# Fitting an antibody to an archaeal four helix bundle

A phenylalanine on a short strand stands out in an otherwise largely helical patch of the target, a four helix bundle protein from Candidatus Bathyarchaeota archaeon. The binder was an antibody Fv. All structures and binding outcomes described here were predicted computationally, not measured.

Target sequence: MKESEILIKAFKLEAQRKPYERIFIGFKTYTYKEFASLLDNHQKLDKETKKLIQSFLNQALKMFRENEEFRNRMKMLAGVK

Starting design: VH: QVQLVQSGAEVKKPGSSVKVSCKASGGSISVDLYSWVRQAPGQGLEWMGWINPELDVTNYAQKFQGRVIITADESSNTAYMELNSLKSEDTAVYYCAKHEAVLYDDSPFSFLKVIDIWGQGTMVTVSS VL: DIVLTQTPLSLPVSLGDQASISCRSSQSTVDGDGNLFLHWYLQKPGQSPKLLIYKVSNRASGVPDRFSGSGSGTDFTLKISRVEAEDLGVYFCSQDDKSLRITFGAGTKLELK

The two are predicted to dock like this:
């Protein structure tokens, strides 16, 4: 499973458990529920929103590669060894 | 580790402009937020604005809106702050500062961007 | 605009003392979801500021455990359990709003008696 797929799966599962937790992405905040909905609606997103999603993925990938504790937590949440 | 190296001190006349550079090394400028913060002699810190180079978005403090321009050049890995219509009260040390993403609780996606890495500062003196 | 009020503005100490610095926000730094965006910086003489504490109570990398942050609502505190010479300087609190617009307190100078 690709690193980005692990991160998206882990986020969506966490968003089910904590739908009203907030996350900072770029220069805006969203609830986990709101951002998960954006991730699911790719075809209808405007250019600015697609950039925000890419910025989130870039930051999360950096953390995944550089932080062992974060990486292990994402794998655990996504059900990957 | 990312390091920020700023351009040298400048002496300016009132009514002129200054452009301070901030070169990043040890990492790409395009991944993070970069702020400019100034400090007048013997005074506190004053946030001027930030740029997100990846998204090409800026946010300026209201006090500086219309006078400050913050830019970034990815090819040179350098951020810039230009302050126009200089006055004597603009005499200060100008810092560039890089925001870092940090985790702050058990939530796996609770990223907080906080100013963590500061340049050495650039003294700008405005005098007639 | 959020105003941060630090007290005291000057804090004379002896080495080995406990020190306590207050930061009060004109509005709650919590956005209703429990996110606190209050940070602490130290500026030593002749140096750039350095991050000490982020989001109320998290120590930045390399910061000794004699530094601790606490607080909620509008009232926040930085404590130094045993002041050392390297801790002298000016302490600033800062806050990010939801749009990452930043404000700083006026600073507290920690200095020898």
């Amino acid at each position: 499973m690709k690193e980005s797929e692990i991160l998206i799966k882990a986020f969506k599962l966490e968003a089910q458990r904590k739908p009203y937790e907030r996350i900072f992405i770029g220069f805006k905040t969203y609830t986990y529920k709101e951002f998960a909905s954006l991730l699911d609606n790719h075809q209808k997103l405007d250019k600015e929103t697609k950039k925000l999603i890419q910025s989130f993925l870039n930051q999360a990938l950096k953390m995944f590669r550089e932080n062992e504790e974060f990486r292990n937590r994402m794998k655990m949440l996504a059900g990957v060894k | 580790q990312v390091q920020l190296v700023q351009s040298g001190a400048e002496v300016k006349k009132p009514g002129s402009s200054v452009k301070v550079s901030c070169k990043a090394s040890g990492g790409s400028i395009s991944v993070d937020l970069y702020s400019w913060v100034r400090q007048a002699p013997g005074q506190g810190l004053e946030w001027m604005g930030w740029i997100n180079p990846e998204l090409d978005v800026t946010n300026y403090a209201q006090k500086f809106q219309g006078r400050v321009i913050i830019t970034a050049d990815e090819s040179s890995n350098t951020a810039y702050m230009e302050l126009n219509s200089l006055k004597s009260e603009d005499t200060a040390v100008y810092y560039c500062a890089k925001h870092e993403a940090v985790l702050y609780d058990d939530s796996p996606f609770s990223f907080l961007k906080v100013i963590d890495i500061w340049g050495q500062g650039t003294m700008v003196t405005v005098s007639s | 605009d959020i105003v941060l009020t630090q007290t005291p503005l000057s804090l004379p100490v002896s080495l080995g003392d406990q020190a306590s610095i207050s930061c009060r926000s004109s509005q709650s730094t919590v956005d209703g979801d429990g996110n606190l965006f209050l940070h602490w910086y130290l500026q030593k003489p002749g140096q750039s500021p350095k991050l000490l504490i982020y989001k109320v109570s998290n120590r930045a990398s390399g910061v000794p455990d004699r530094f601790s942050g606490s607080g909620s609502g509008t009232d926040f505190t930085l404590k130094i359990s045993r002041v050392e010479a390297e801790d002298l300087g000016v302490y600033f609190c800062s806050q990010d709003d939801k749009s990452l617009r930043i404000t700083f307190g006026a600073g507290t100078k920690l200095e020898l008696k």

That phenylalanine is target F24. Binder residues are marked heavy or light and numbered sequentially along each chain; all other residues belong to the target. Each trial was made from, and compared with, the best design so far, called the working design.

## Trial 1: heavy E54L, L55E and K98Q

Heavy E54L and L55E swapped neighbouring side chains in CDR-H2, while heavy K98Q removed a charge at the base of CDR-H3. The starting design had no reliable placement on the target, so its contacts were unknown. The modelled interface deteriorated. The variant could not be placed either, leaving the result unexplained.

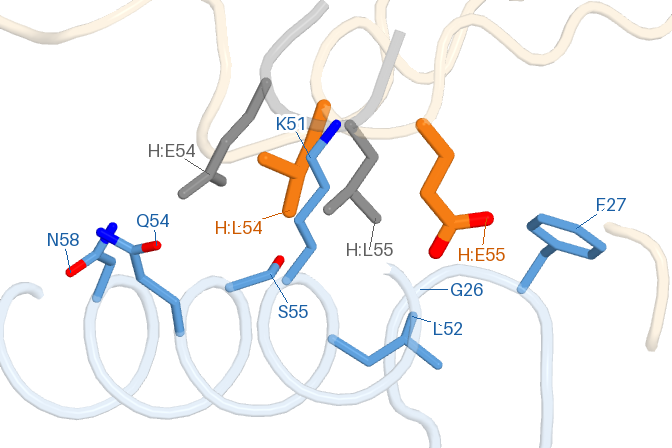
Heavy L55E and E54L are shown near target F27, K51, L52 and S55, with old side chains gray, new ones orange and target residues blue. The close-ups each come from a single predicted structure, whose polar contacts are dashed; the text counts only contacts that most of the models share.

## Trial 2: heavy E54D and L103D

Heavy E54D shortened an acid, and heavy L103D put another into CDR-H3; neither old residue had assignable contacts. The pair was predicted to be harmless but no help. Placement remained uncertain, and the starting design was retained.

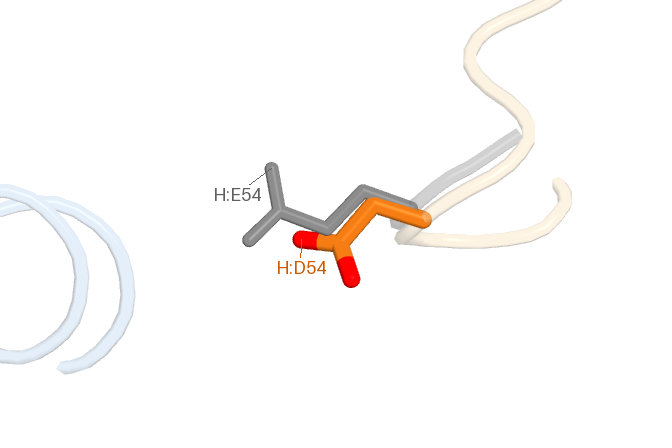
Heavy E54D is shown with the old binder laid onto the new pose and no target residue near enough to draw.

## Trial 3: heavy P108Y and light L100Y

Tyrosines replaced heavy P108 in CDR-H3 and light L100 in CDR-L3, both without known partners. The modelled interface stayed about the same. No dependable pose emerged, and neither change was kept.

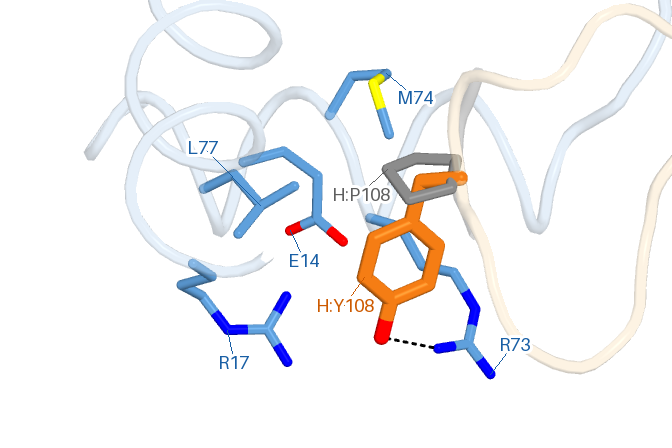
Heavy P108Y is shown with target E14, R17, R73, M74 and L77.

## Trial 4: heavy N52K and E54D, light D33N

Heavy N52K and E54D altered CDR-H2, and light D33N neutralized an acid in CDR-L1. The old contacts were again unknown. The modelled interface improved greatly, and this became the working design.

A clear pose appeared, with heavy K52 and D54 both hydrogen-bonded to target S55. Light N33 lay against target E21 and R22 and bonded to the R22 backbone. Removing an acid beside E21 may have relieved repulsion while CDR-H2 anchored on the helix, but no change could be credited alone.

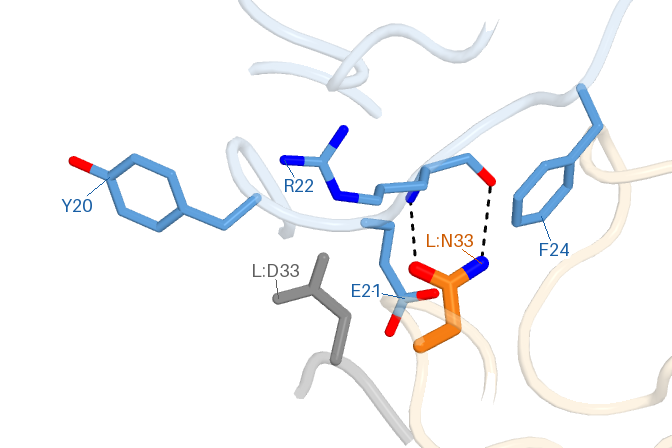
Light D33N is shown beside target Y20, E21, R22 and F24.

## Trial 5: heavy K113P and light D31N

Heavy K113P replaced a CDR-H3 lysine hydrogen-bonded to target Q59, and light D31N neutralized a CDR-L1 acid that grazed target F24. The pair was predicted to be helpful and was carried forward.

Neither new residue kept a stable contact. Elsewhere, however, heavy S107 bonded to target Y32, heavy F109 reached target F70, and heavy L112 settled against target F24. Proline restricts the backbone and may have favored a better-fitting loop, though the light-chain change could also have contributed.

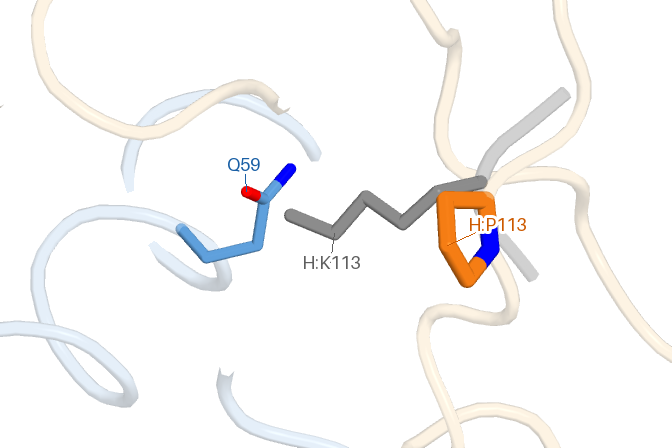
Heavy K113P is shown with target Q59.

## Trial 6: heavy N59Y and S107M, light N33R

Heavy N59Y changed a CDR-H2 residue with no regular partner. Heavy S107M replaced the serine touching target E21 and bonded to Y32, and light N33R replaced the asparagine against target R22. Together they were predicted to be harmful.

Heavy Y59 found no partner, and light R33 formed a salt bridge with target E21. Heavy M107 still touched E21 but lacked the Y32 bond, and heavy F109 left target F70. Those losses apparently outweighed the new charge pairs, which included heavy D105 with target R73.

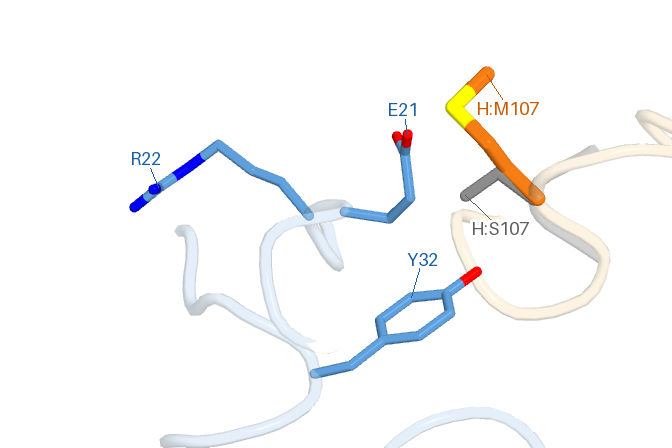
Heavy S107M is shown among target E21, R22 and Y32.

## Trial 7: heavy D105Y, F109I and S110G

Heavy D105Y changed a residue whose backbone bonded to target R73. Heavy F109I removed a ring nestled among target A10, F11, E14, Y32, F56, F70 and M74. Heavy S110G replaced a serine bonded to the backbone of target R22 and F24. The modelled interface deteriorated.

Heavy I109 no longer reached target A10, F56 or F70, heavy G110 only brushed target I23, and heavy Y105 held no contact. An underfilled pocket and lost strand bonds probably cost more than the contacts gained elsewhere repaid.

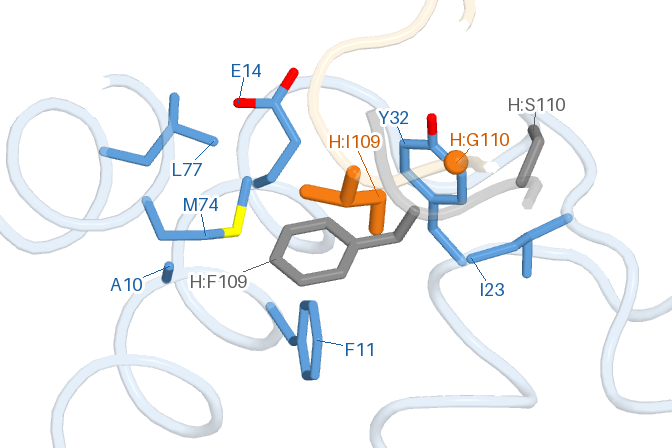
Heavy F109I and S110G are shown with target A10, F11, E14, I23, Y32 and M74.

## Trial 8: heavy D105E and F111D

Heavy D105E lengthened the acid beside target R73. Heavy F111D replaced a ring resting on target F56, Q59, A60, M63 and F70. This combination was predicted to be very harmful.

Heavy E105 preserved the backbone bond, but heavy D111 engaged nothing, and heavy P108 and F109 lost target E14. The likelier culprit was heavy F111D, since a short charged group is poorly suited to covering a mostly nonpolar surface.

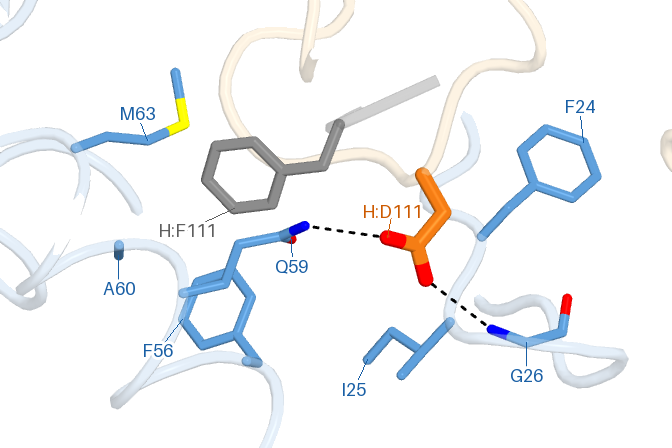
Heavy F111D is shown near target F24, F56, Q59, A60 and M63.

## Trial 9: heavy S107L and light N33D

Heavy S107L removed the hydroxyl bonded to target Y32, and light N33D restored the original acid where asparagine had touched target R22. The modelled interface deteriorated sharply.

Heavy L107 made only glancing contacts, light D33 had none that lasted, and heavy S110 lost its backbone pairing with target F24. Like methionine, leucine was probably too bulky and nonpolar for this spot, although the restored acid may have shared the blame.

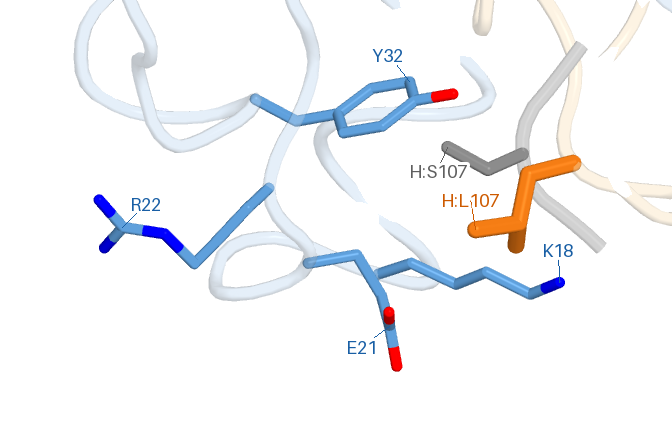
Heavy S107L is shown with target K18, E21, R22 and Y32.

## Trial 10: light N33D and L100P

Light N33D again replaced the residue against target R22, this time with light L100P, which removed a leucine lying on target F24. The changes were predicted to be strongly harmful.

Light D33 was disengaged, and light P100 merely skimmed target G26. CDR-H3 also lost bonds to target Y32 and F24 and a contact with F70, suggesting that the light chain helped position that loop.

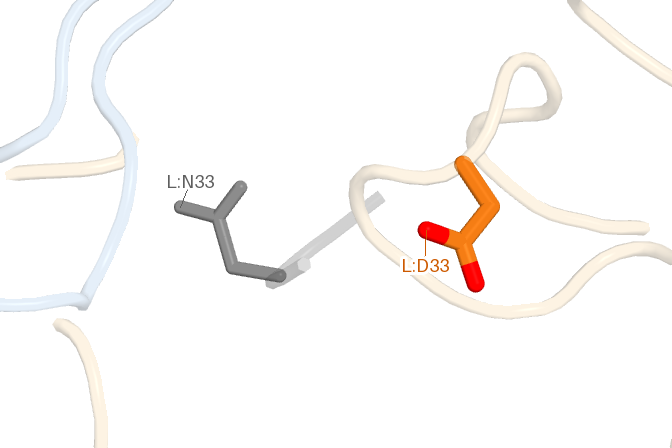
Light N33D is shown with the old binder superimposed on the new pose and no target residue within drawing range.

## Trial 11: heavy D32E, L103F and P108T

Heavy D32E lengthened the CDR-H1 acid paired with target K62. Heavy L103F enlarged a residue touching target E69 and F70, and heavy P108T replaced the proline against target E14, R73 and M74. The modelled interface deteriorated.

Locally, much was gained: heavy E32 kept its salt bridge and bonded to target Q59, heavy F103 added target M63, and heavy T108 bonded to target R73. Yet heavy S107, F109 and S110 lost their respective links to target Y32, F70 and F24. The new contacts seem to have come at the expense of the loop's central fit.

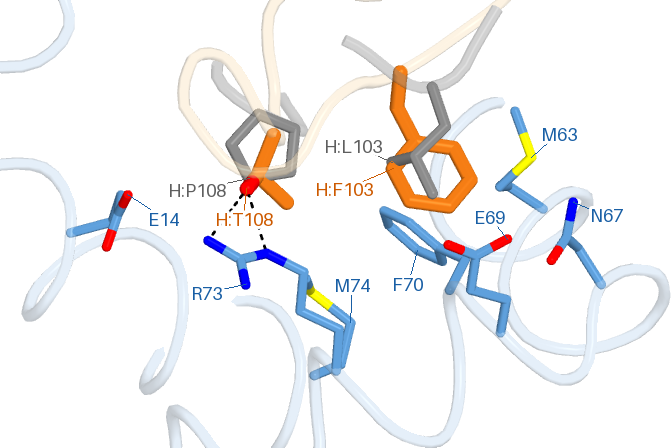
Heavy P108T and L103F are shown with target E14, M63, E69, F70, R73 and M74.

## Trial 12: heavy K52Q and light L100V

Heavy K52Q neutralized the lysine bonded to target S55, and light L100V shortened the leucine on target F24. A large deterioration of the modelled interface followed.

Heavy Q52 kept the S55 bond and added one to the target G26 backbone, whereas light V100 left F24 and only grazed target F27. Heavy F109 again lost target F70. Poorer packing was a plausible cause, though the missing positive charge might also have mattered.

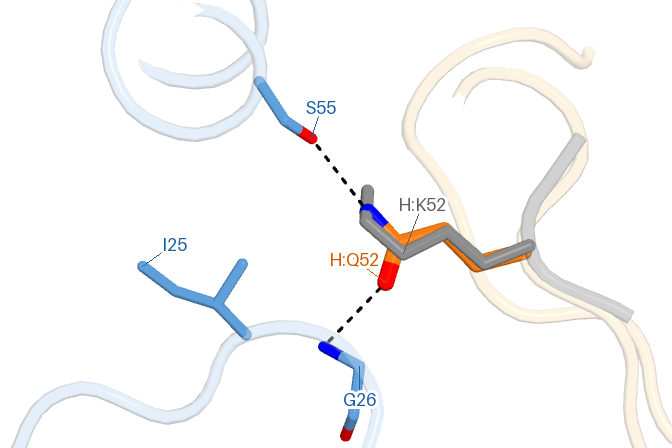
Heavy K52Q is shown beside target I25, G26 and S55.

## Trial 13: heavy P108G and L112S

Heavy P108G removed the ring against target E14, R73 and M74, while heavy L112S replaced a leucine on target F24. The pair was predicted to be very harmful.

Both smaller residues made only faint contact, the pose shifted, and heavy W50 came away from target G26. Less nonpolar surface and a more flexible backbone probably unseated the loop.

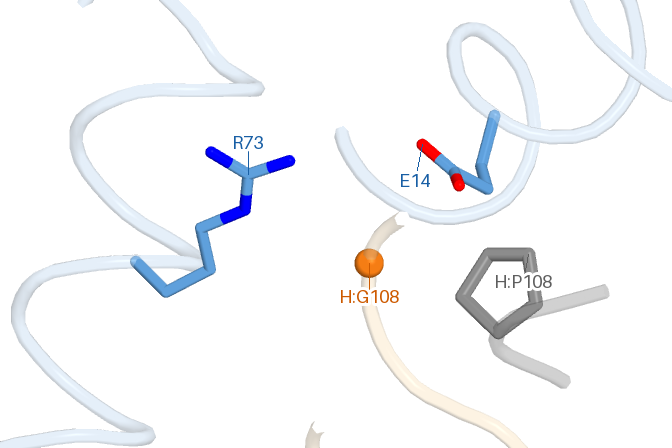
Heavy P108G is shown near target E14 and R73, with the old binder laid onto the new pose.

## Trial 14: heavy V57K and L103Q

Heavy V57K changed a CDR-H2 valine touching target F27, and heavy L103Q changed the leucine against target E69 and F70. With these changes the modelled interface deteriorated.

Heavy K57 still lay on F27, but heavy Q103 only brushed target F70 and R73, and heavy D105 lost its backbone bond to R73. Extra packing around F27 apparently failed to compensate for placing a polar side chain beside F70.

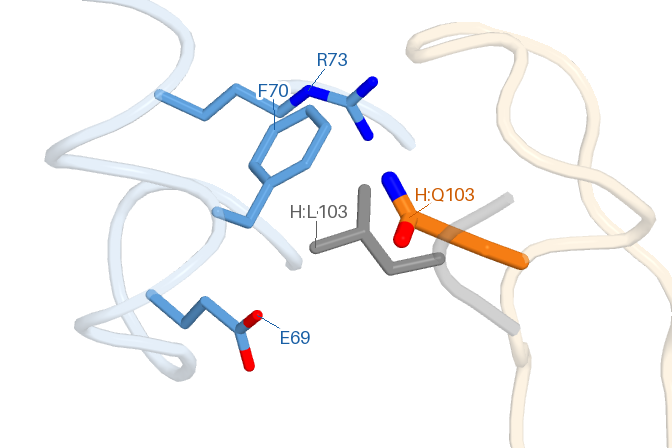
Heavy L103Q is shown with target E69, F70 and R73.

## Trial 15: heavy E100G and L112F

Heavy E100G removed a CDR-H3 acid in marginal contact with target K62, and heavy L112F enlarged the leucine on target F24. The result was predicted to be severely harmful.

Neither replacement held a contact. Heavy F109 lost target F70, and heavy S110 lost its backbone bond to F24. The ring may not have fitted where leucine had, or glycine may have loosened the loop's base.

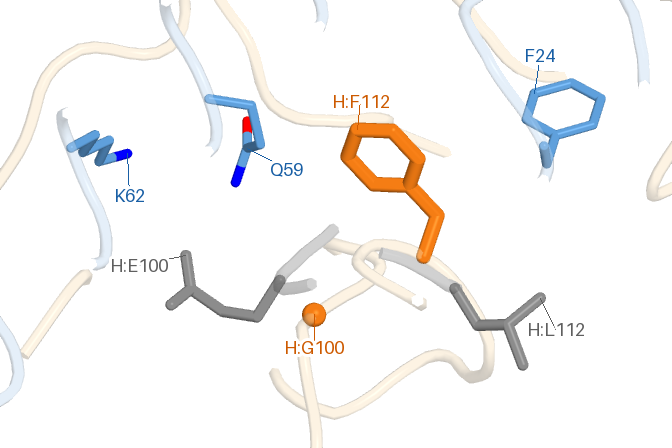
Heavy L112F and E100G are shown with target F24, Q59 and K62.

## Trial 16: heavy Y104L and D105Y

Heavy Y104L replaced a tyrosine with no consistent partner, and heavy D105Y replaced the acid whose backbone bonded to target R73. The modelled interface improved, and both changes entered the working design.

Heavy L104 remained free. Heavy Y105 kept the backbone bond and also lay against R73, as aromatic rings often do with arginine, while heavy S110 gained packing on target F24. The same tyrosine had made no contact in trial 7, so any benefit probably depended on the surrounding loop.

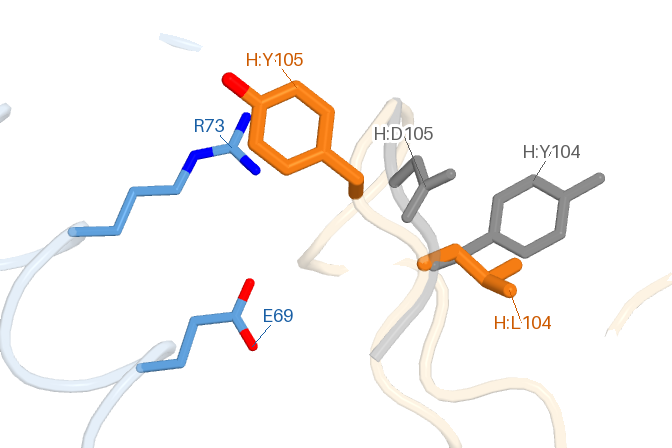
Heavy D105Y and Y104L are shown near target E69 and R73.

## Trial 17: heavy D32S and light N33G

Heavy D32S removed the acid paired with target K62. Light N33G replaced an asparagine that by now had no persistent contact. These changes were predicted to be highly harmful.

Neither new residue engaged the target, and the pose moved, taking heavy V31 off target N58 and Q59. The salt bridge had probably helped orient the binder, although an effect of glycine on CDR-L1 could not be excluded.

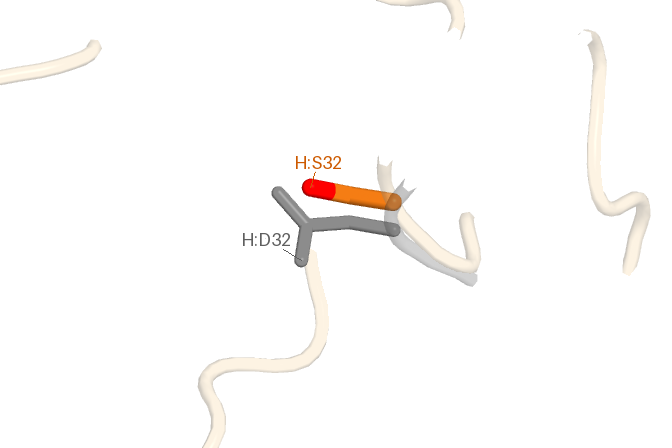
Heavy D32S is shown with the old binder overlaid on the new pose and no target residue close enough to appear.

## Trial 18: heavy L33I, Y105P and L112W

Heavy L33I altered a CDR-H1 residue grazing target G26, heavy Y105P removed the tyrosine on target R73, and heavy L112W enlarged the leucine on target F24. The modelled interface deteriorated greatly.

Heavy I33 and P105 held no contacts, heavy W112 just reached target G26, and heavy D106 lost a salt bridge with target K18. Proline may have distorted the loop, and once again an aromatic residue failed to reproduce leucine's contact with F24.

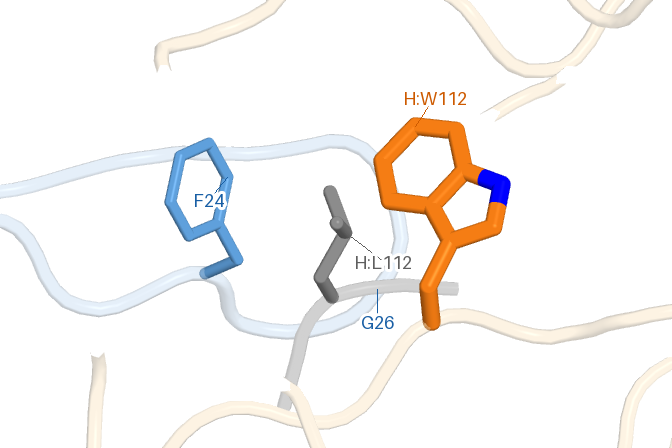
Heavy L112W is shown with target F24 and G26.

## The best design and what the target wants

The best design came from trial 16, with a confidently modelled interface greatly improved over the start. It carried heavy N52K, E54D, Y104L, D105Y and K113P, plus light D31N and D33N.

Final design: VH: QVQLVQSGAEVKKPGSSVKVSCKASGGSISVDLYSWVRQAPGQGLEWMGWIKPDLDVTNYAQKFQGRVIITADESSNTAYMELNSLKSEDTAVYYCAKHEAVLLYDSPFSFLPVIDIWGQGTMVTVSS VL: DIVLTQTPLSLPVSLGDQASISCRSSQSTVNGNGNLFLHWYLQKPGQSPKLLIYKVSNRASGVPDRFSGSGSGTDFTLKISRVEAEDLGVYFCSQDDKSLRITFGAGTKLELK

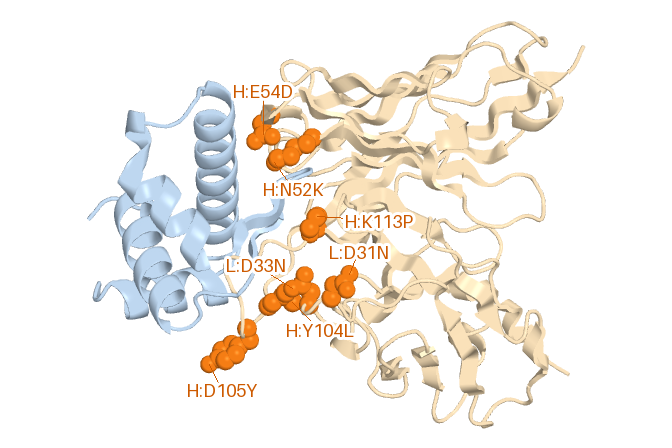
The whole final complex is shown with the target pale blue, the binder pale orange and side chains that differ from the start as orange spheres.

Because changes always came in groups, preferences at single positions remain inferences. The predictions favored an aromatic core in CDR-H3, with heavy F109 in the pocket lined by target F11, Y32, F56 and F70, and heavy F111 over target A60 and M63. Around it they favored small hydroxyl residues, heavy S107 and S110, bonding to target Y32 and the strand, along with rigid heavy P108. Leucine suited heavy 103 beside target F70 and heavy 112 on target F24, which light F37 also covered.

At the rim, the predictions favored an acid at heavy 32 for target K62, heavy D106 for target K18, heavy K52 and D54 for target S55, heavy Y105 against target R73, and neutral asparagine at light 33. They disfavored shrinking or charging the core rings, bulky residues at heavy 107 or 112, an acid at light 33, and trimming light L100. Added peripheral contacts did not make up for disturbing the fit of CDR-H3 against target F24, Y32 and F70.